Engineer: The target is a bacterial MarR family transcriptional regulator: MSDQDMIVALHPDPAKQGTRVTKATYDSYRAALLQVIPAGADGVPFTALRELVLPHLPAGLSATTSPGWWTTTVKLDLEARGLIERVPGSKPQMVRRTAT

The starting minibinder is: PPTQPEDDFEDAYEIAVNFIEGGGPPSDIARALDTLIDAIAAASPKTAKKMRKKLKKLLKKLLKKLA

Computed backbone of the complex, before any changes:
């Protein structure tokens, strides 16, 4: 498998290693997450993401990949890149898109 | 900036739960467990006690899946 087929999903803490993943699958989950994570102040629960993305994935992808693992892995990458954030003080963890 | 131990624990805990329930790369369960242990070591004594209780429950579920 070539480096063109892979991407490193980042961790929000720069001292921690990212996770090397298939780029095609990463792109699909990233697009789905950005559709379901709102800009609104309350956000959505982190633990709900694996269910929320399902209608937004390419056909069959949720049968051949783990949505729980992929939404968690890509959610961390989006936080590291500054595209989403944890709602400050939220318990349980709520996530929202960052303001632009 | 460094992430907080509580956030690191919650994120790694979800990775481990996802592995138990629906799979994922087997190498990621090892990394998740290492992260959980590191977060417990970095947390305050009261927070670490709560984290150890959750980790114990997680390990029981993981052992059942691997058996």
């Amino acid at each position: 498998m070539s480096d063109q087929d892979m991407i490193v999903a980042l961790h929000p803490d720069p001292a921690k290693q990212g996770t090397r993943v298939t780029k095609a699958t990463y792109d699909s989950y990233r697009a789905a997450l950005l559709q379901v994570i709102p800009a609104g102040a309350d956000g959505v629960p982190f633990t709900a993401l694996r269910e929320l993305v399902l209608p937004h994935l390419p056909a069959g992808l949720s049968a051949t990949t783990s949505p729980g693992w992929w939404t968690t892995t890509v959610k961390l990458d989006l936080e590291a890149r500054g595209l989403i954030e944890r709602v400050p003080g939220s318990k349980p963890q709520m996530v929202r898109r960052t303001a632009t | 900036p460094p992430t907080q131990p509580e956030d690191d624990f919650e994120d790694a805990y979800e990775i481990a739960v996802n592995f138990i329930e629906g799979g994922g790369p087997p190498s990621d369960i090892a990394r998740a467990l290492d992260t959980l242990i590191d977060a417990i070591a970095a947390a305050s004594p009261k927070t670490a006690k709560k984290m150890r209780k959750k980790l114990k429950k997680l390990l029981k579920k993981l052992l059942k899946k691997l058996a």

All structures and shifts in binding here are predictions, not measurements.

What's the verdict on arginine in place of Glu10 and aspartate in place of Glu14, in the binder's first helix? The starting design has no reliable pose, so their original contacts are unknown.

Analyst: Unfavourable, with weaker predicted binding. The variant reverses one charge and shortens an acidic side chain, but it can't be placed reliably either, so no contacts explain the result. The start remains our working design.

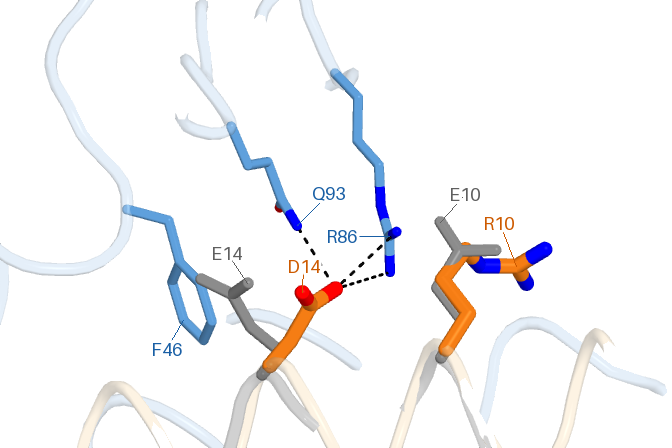
Binder Arg10 and Asp14 near target Phe46, Arg86 and Gln93, with the old binder overlaid on the new pose, old side chains gray, new ones orange and target residues blue. Only one of the repeated predictions is pictured each time, with dashes for its possible hydrogen bonds; only those that persist from model to model count as bonds in the text.

Engineer: Summarise the consequence of arginine in place of Glu21, in the binder's first helix, with alanine in place of Gly24 in the following loop.

Analyst: Reduced binding is predicted. With the docking uncertain before and after, the cause is unclear.

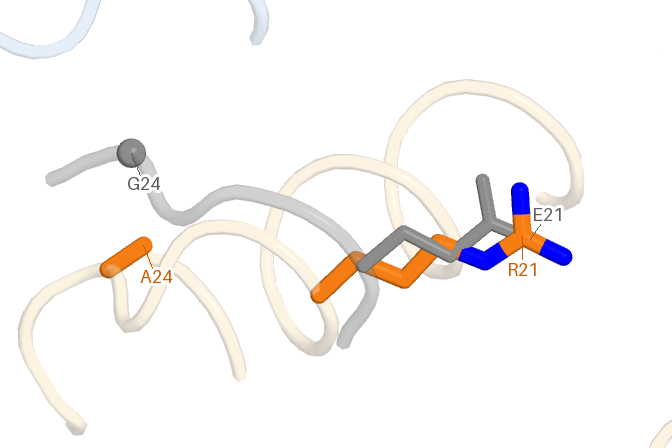
Binder Arg21 and Ala24, with the old binder overlaid on the new pose and no target residue near enough to draw.

Engineer: Choose beneficial, detrimental or neutral for serine in place of Asp7, aspartate in place of Glu14 and glutamate in place of Asn18, all in the binder's first helix.

Analyst: Detrimental, by the prediction. There is still no dependable pose, and no change can be blamed individually.

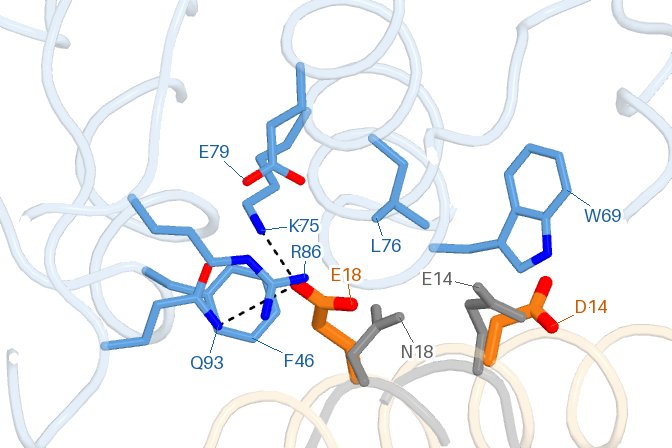
Binder Glu18 and Asp14 with target residues including Phe46, Trp69 and Lys75, the old binder overlaid on the new pose.

Engineer: What's the outcome of glycine in place of Asn18 in that helix, with aspartate in place of Ser44 in a binder loop?

Analyst: A predicted improvement, and this becomes the working design. The binder now has a credible pose, with Gly18 grazing target Ser66 and Trp69, while Asp44 makes no lasting contact. Removing the side chain at 18 may let the helix settle closer to the target, though the changes aren't tested separately.

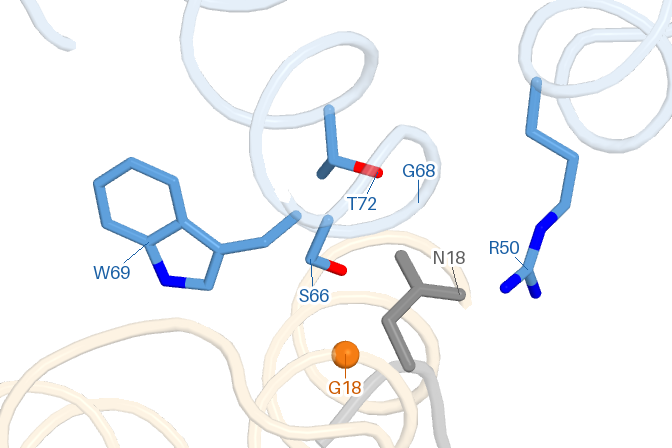
Glycine in place of binder Asn18, with target Arg50, Ser66, Gly68, Trp69 and Thr72.

Engineer: In the first helix, binder Asp11 forms salt bridges with target Lys75 and Arg86, hydrogen-bonds to Gln93 and rests against Leu76, near the like-charged Glu79. Binder Ile15 lies against target Trp69 and Thr72. True or false: glutamine in place of Asp11 with asparagine in place of Ile15 would favour binding.

Analyst: False; predicted binding is far weaker, and the pose becomes uncertain. Losing the charge pairing, putting a polar amide against an aromatic ring, or both could be responsible.

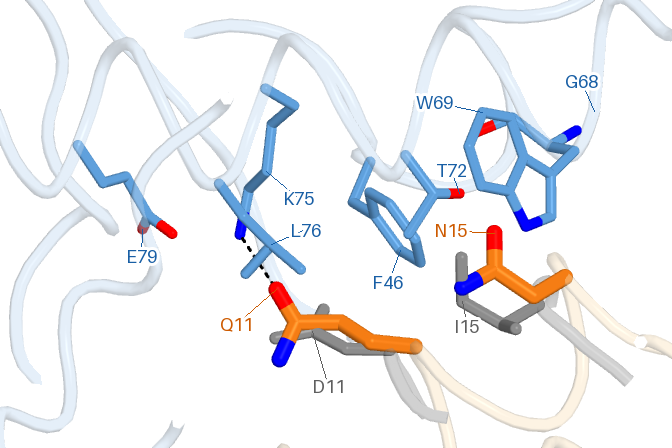
Binder Gln11 and Asn15, with target residues including Trp69, Thr72, Lys75 and Leu76.

Engineer: Binder Glu10 lies against target Phe46 and hydrogen-bonds to Gln93, including its backbone. Should I expect methionine in place of Glu10 to leave binding intact, or change it?

Analyst: Expect it to change, much for the worse, with no reliable pose remaining. Methionine offers a long, greasy side chain but can't replace the carboxylate's hydrogen bonds, which suggests those bonds help hold the helix in position.

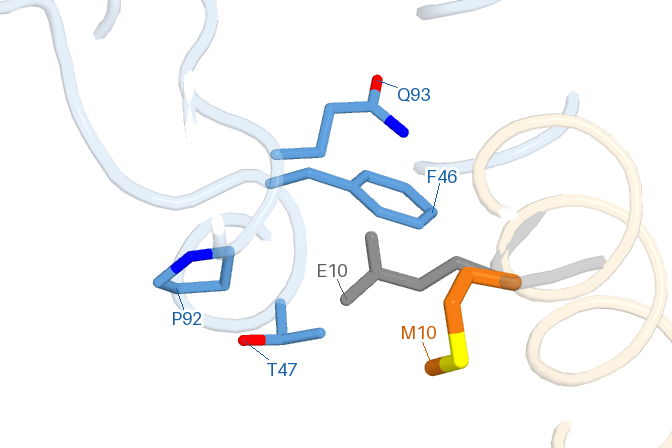
Methionine in place of binder Glu10, with target Phe46, Thr47, Pro92 and Gln93.

Engineer: What's the verdict on isoleucine in place of Thr3, in the binder's opening loop? The threonine only brushes target Pro12 and Arg86.

Analyst: Unfavourable, with weaker computed binding. Isoleucine does settle against target Arg86, so the contacts don't readily explain the loss. Extra contact is no guarantee of a gain.

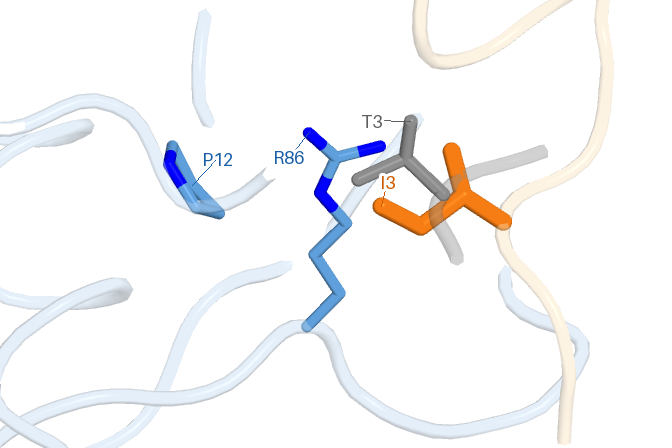
Isoleucine in place of binder Thr3, with target Pro12 and Arg86.

Engineer: Binder Asp7 leans on target Arg86 and Gln93, forming a salt bridge with the arginine, while binder Val17 just reaches target Arg50. Summarise the consequence of proline in place of Asp7 and tryptophan in place of Val17.

Analyst: Greatly reduced binding is predicted, and the binder can no longer be placed with confidence. Proline removes the charge and may distort the first helix, while tryptophan, further along it, may crowd the interface.

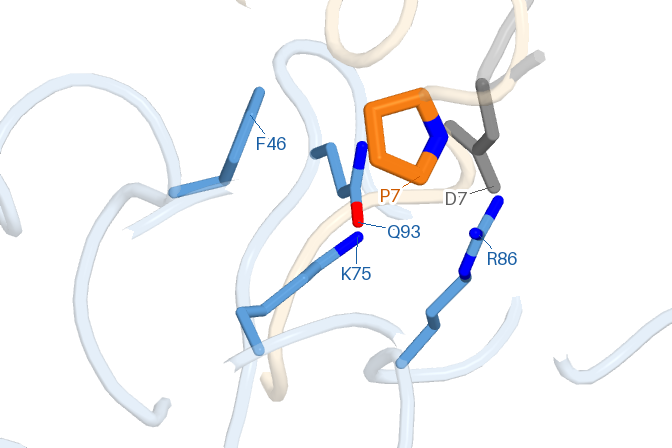
Proline in place of binder Asp7, overlaid on the earlier design's pose, with target Phe46, Lys75, Arg86 and Gln93.

Engineer: Binder Arg31, in the second helix, hydrogen-bonds to target Thr19 and the backbone of Gln17. Which label fits glutamine in place of Arg31, with histidine in place of the salt-bridging Asp11: beneficial, detrimental or neutral?

Analyst: Detrimental, as modelled. Binder His11 touches target Phe46, Leu76 and Gln93 and hydrogen-bonds to Lys75 and Gln93, but the salt bridges are gone. Binder Gln31 only skims target Lys16. A mostly neutral histidine is probably a poor substitute for an acid between basic residues, though either change could contribute.

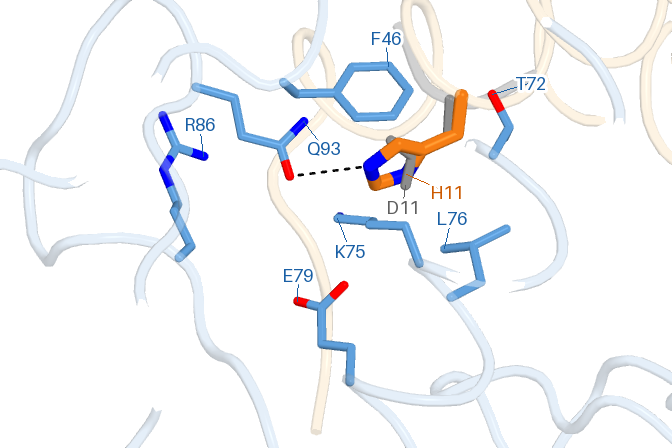
Histidine in place of binder Asp11, with target residues including Phe46, Lys75, Leu76, Arg86 and Gln93.

Engineer: What's the outcome of leucine in place of Ile15, asparagine in place of Asp28 and glutamine in place of Arg31? Binder Asp28, in the second helix, touches and hydrogen-bonds to target Trp69. Binder Ile15 meets target Trp69 and Thr72, and binder Arg31 bonds to target Gln17 and Thr19.

Analyst: A large predicted improvement, and all three enter the working design. Leu15 keeps the same partners, Asn28 hydrogen-bonds to target Thr19, and Gln31 lies against target Lys16 while keeping the backbone bond to Gln17. Elsewhere, binder Thr35 meets target Lys16, and the salt bridge to target Arg86 passes from binder Asp7 to Asp8. Neutral amides may suit this stretch of the target, but no change is isolated, and Gln31 also appears in the previous, weaker-ranked variant.

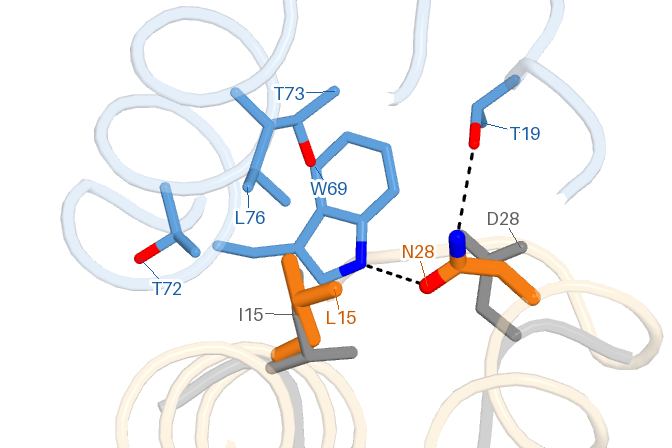
Binder Leu15 and Asn28, with target Thr19, Trp69, Thr72, Thr73 and Leu76.

Engineer: Binder Asp8 now pairs with target Arg86, binder Asp11 with target Lys75 and Arg86, and binder Gly18 grazes target Ser66 and Trp69. True or false: glutamine in place of Asp8, glutamate in place of Asp11 and alanine in place of Gly18 would favour binding.

Analyst: False; they are predicted to disfavour it. Gln8 has no stable partner, Glu11 keeps the bridge to target Lys75 but not Arg86, and Ala18 rests on target Trp69. Binder Glu10 also loses its bond to target Gln93, and binder Glu14 its contact with target Phe46. Losing the arginine pairing probably hurts, and the longer acid or added methyl may nudge the helix.

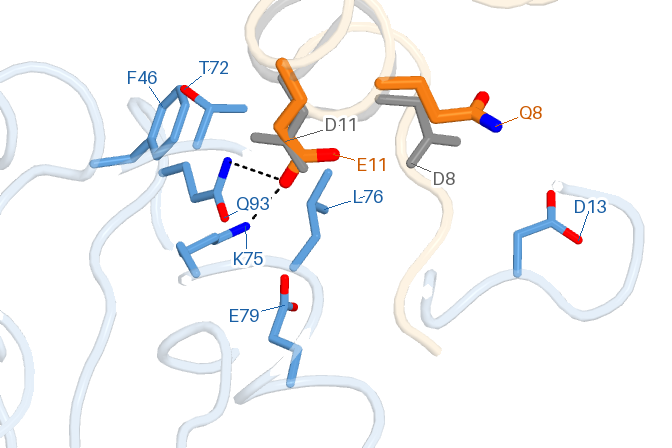
Binder Glu11 and Gln8, with target residues including Phe46, Lys75, Glu79 and Gln93.

Engineer: Binder Glu6, in the first helix, lightly touches target Lys91, and binder Asp11 holds its salt bridges. Should I expect aspartate in place of Glu6 and tyrosine in place of Asp11 to leave binding intact?

Analyst: Expect a large change for the worse. Asp6 makes no consistent contact. Tyr11 presses against target Phe46, Thr72, Leu76 and Gln93 and hydrogen-bonds to Lys75 and Gln93, but forms no salt bridge. The pose shifts: binder Asp7 takes over target Arg86 from Asp8 and the Gln93 bond from Glu10, while the backbone of binder Gly23 bonds to target Trp70. The bulky ring may displace the helix, and the new contacts apparently don't repay what is lost.

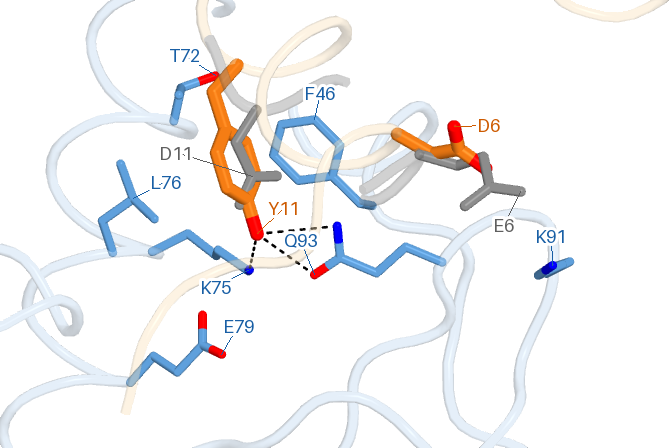
Binder Tyr11 and Asp6, with target residues including Phe46, Lys75, Leu76, Lys91 and Gln93.

Engineer: What's the verdict on isoleucine in place of both Leu15 and Phe19, in the binder's first helix? The leucine lies against target Trp69 and Thr72, and the phenylalanine only brushes Trp69.

Analyst: Favourable: predicted binding improves, and both are kept. The restored Ile15 reaches target Thr73 as well as Trp69 and Thr72, while Ile19 still only brushes Trp69. Isoleucine's branching may fit this patch more snugly, so leucine need not be the source of the earlier gain. The change at 19 could also be responsible here.

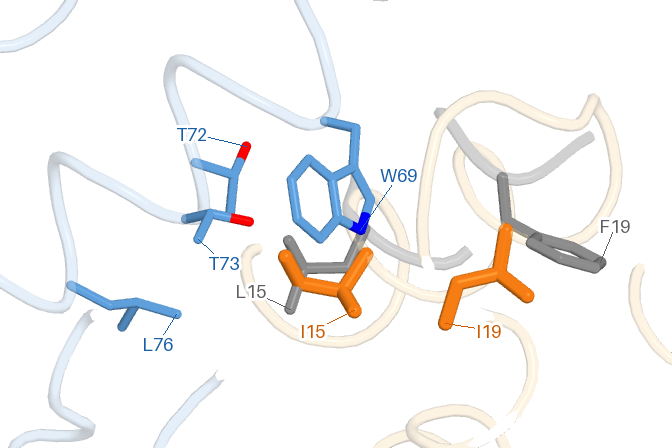
Binder Ile15 and Ile19, with target Trp69, Thr72, Thr73 and Leu76.

Engineer: Binder Glu14 lies across target Phe46 and Thr72 and forms a salt bridge with Arg50. Summarise the consequence of aspartate in place of Glu14, with histidine in place of Asp11, the partner of target Lys75 and Arg86.

Analyst: Sharply reduced binding is predicted, with no trustworthy pose. Histidine gives up the negative charge, and aspartate may be too short to cover target Phe46 and reach Arg50.

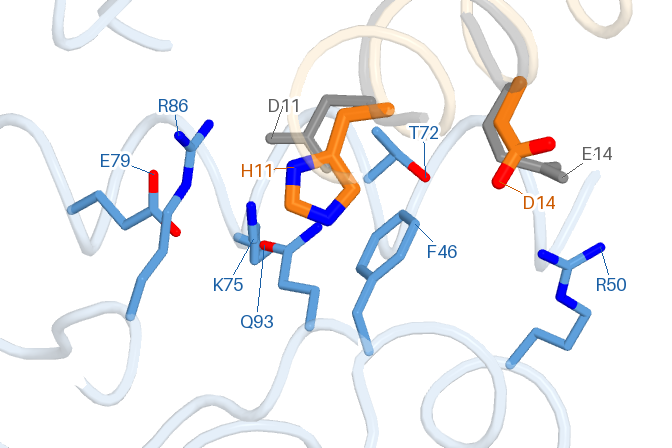
Binder His11 and Asp14, overlaid on the earlier design's pose, with target residues including Phe46, Arg50, Lys75 and Arg86.

Engineer: Choose a label for serine in place of Pro1, at the binder's tip, where it has no regular contact with the target: beneficial, detrimental or neutral.

Analyst: Beneficial, according to the prediction, so it joins the working design. Serine has no regular contact either, so the interface doesn't explain the gain.

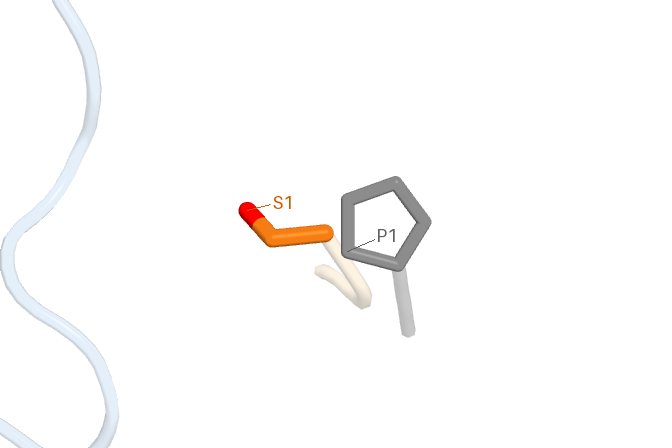
Serine in place of binder Pro1, with no target residue near enough to draw.

Engineer: What's the outcome of glutamate in place of Ser27 and methionine in place of Leu36? Both sit in the binder's second helix, without persistent target contacts.

Analyst: A large predicted reduction. Neither new residue engages the target steadily. An effect on the binder's own fold is possible, but the contacts give no answer.

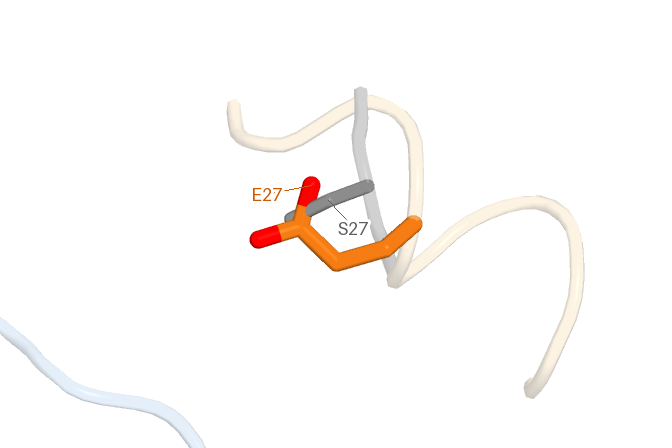
Glutamate in place of binder Ser27, with no target residue within drawing range.

Engineer: Which design comes out best overall?

Analyst: The current working design: SPTQPEDDFEDAYEIAVGIIEGGGPPSNIAQALDTLIDAIAAADPKTAKKMRKKLKKLLKKLLKKLA

It carries Ser1, Gly18, Ile19, Asn28, Gln31 and Asp44, with position 15 back at isoleucine. It is predicted to bind far better than the start, with a confidently modelled interface.

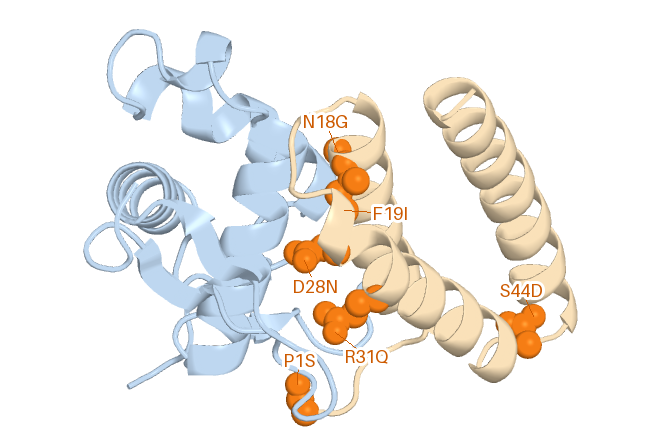
The whole final complex, with the target pale blue, the binder pale orange and side chains that differ from the start as orange spheres.

Engineer: So what does this target want from a binder?

Analyst: The predictions favour an acidic first helix facing the target's basic residues. Binder Asp11 pairs with target Lys75 and Arg86, binder Glu14 with target Arg50, binder Asp8 with target Arg86, and binder Glu6 with target Lys91. Binder Asp7 rests on target Arg86 and Gln93. The most direct evidence is for binder Glu10, against target Phe46 and Gln93, since methionine there is very costly on its own. Every variant replacing Asp11 or shortening Glu14 also fares worse, though always alongside other changes.

Further along, they favour a branched hydrophobic residue at binder position 15, against target Trp69, Thr72 and Thr73, and probably glycine at 18. Binder Pro25 rests on target Thr19 and Trp69. In the second helix, the favoured combination has neutral amides at 28 and 31, bonding to target Thr19 and the backbone of Gln17, with binder Thr35 against target Lys16.

They weigh against removing or resizing the central acids, or trading their salt bridges for aromatic bulk. Proline at binder position 7, a polar residue at 15, tryptophan at 17, and glutamate at 27 with methionine at 36 also deserve caution, although that evidence comes only from combined changes.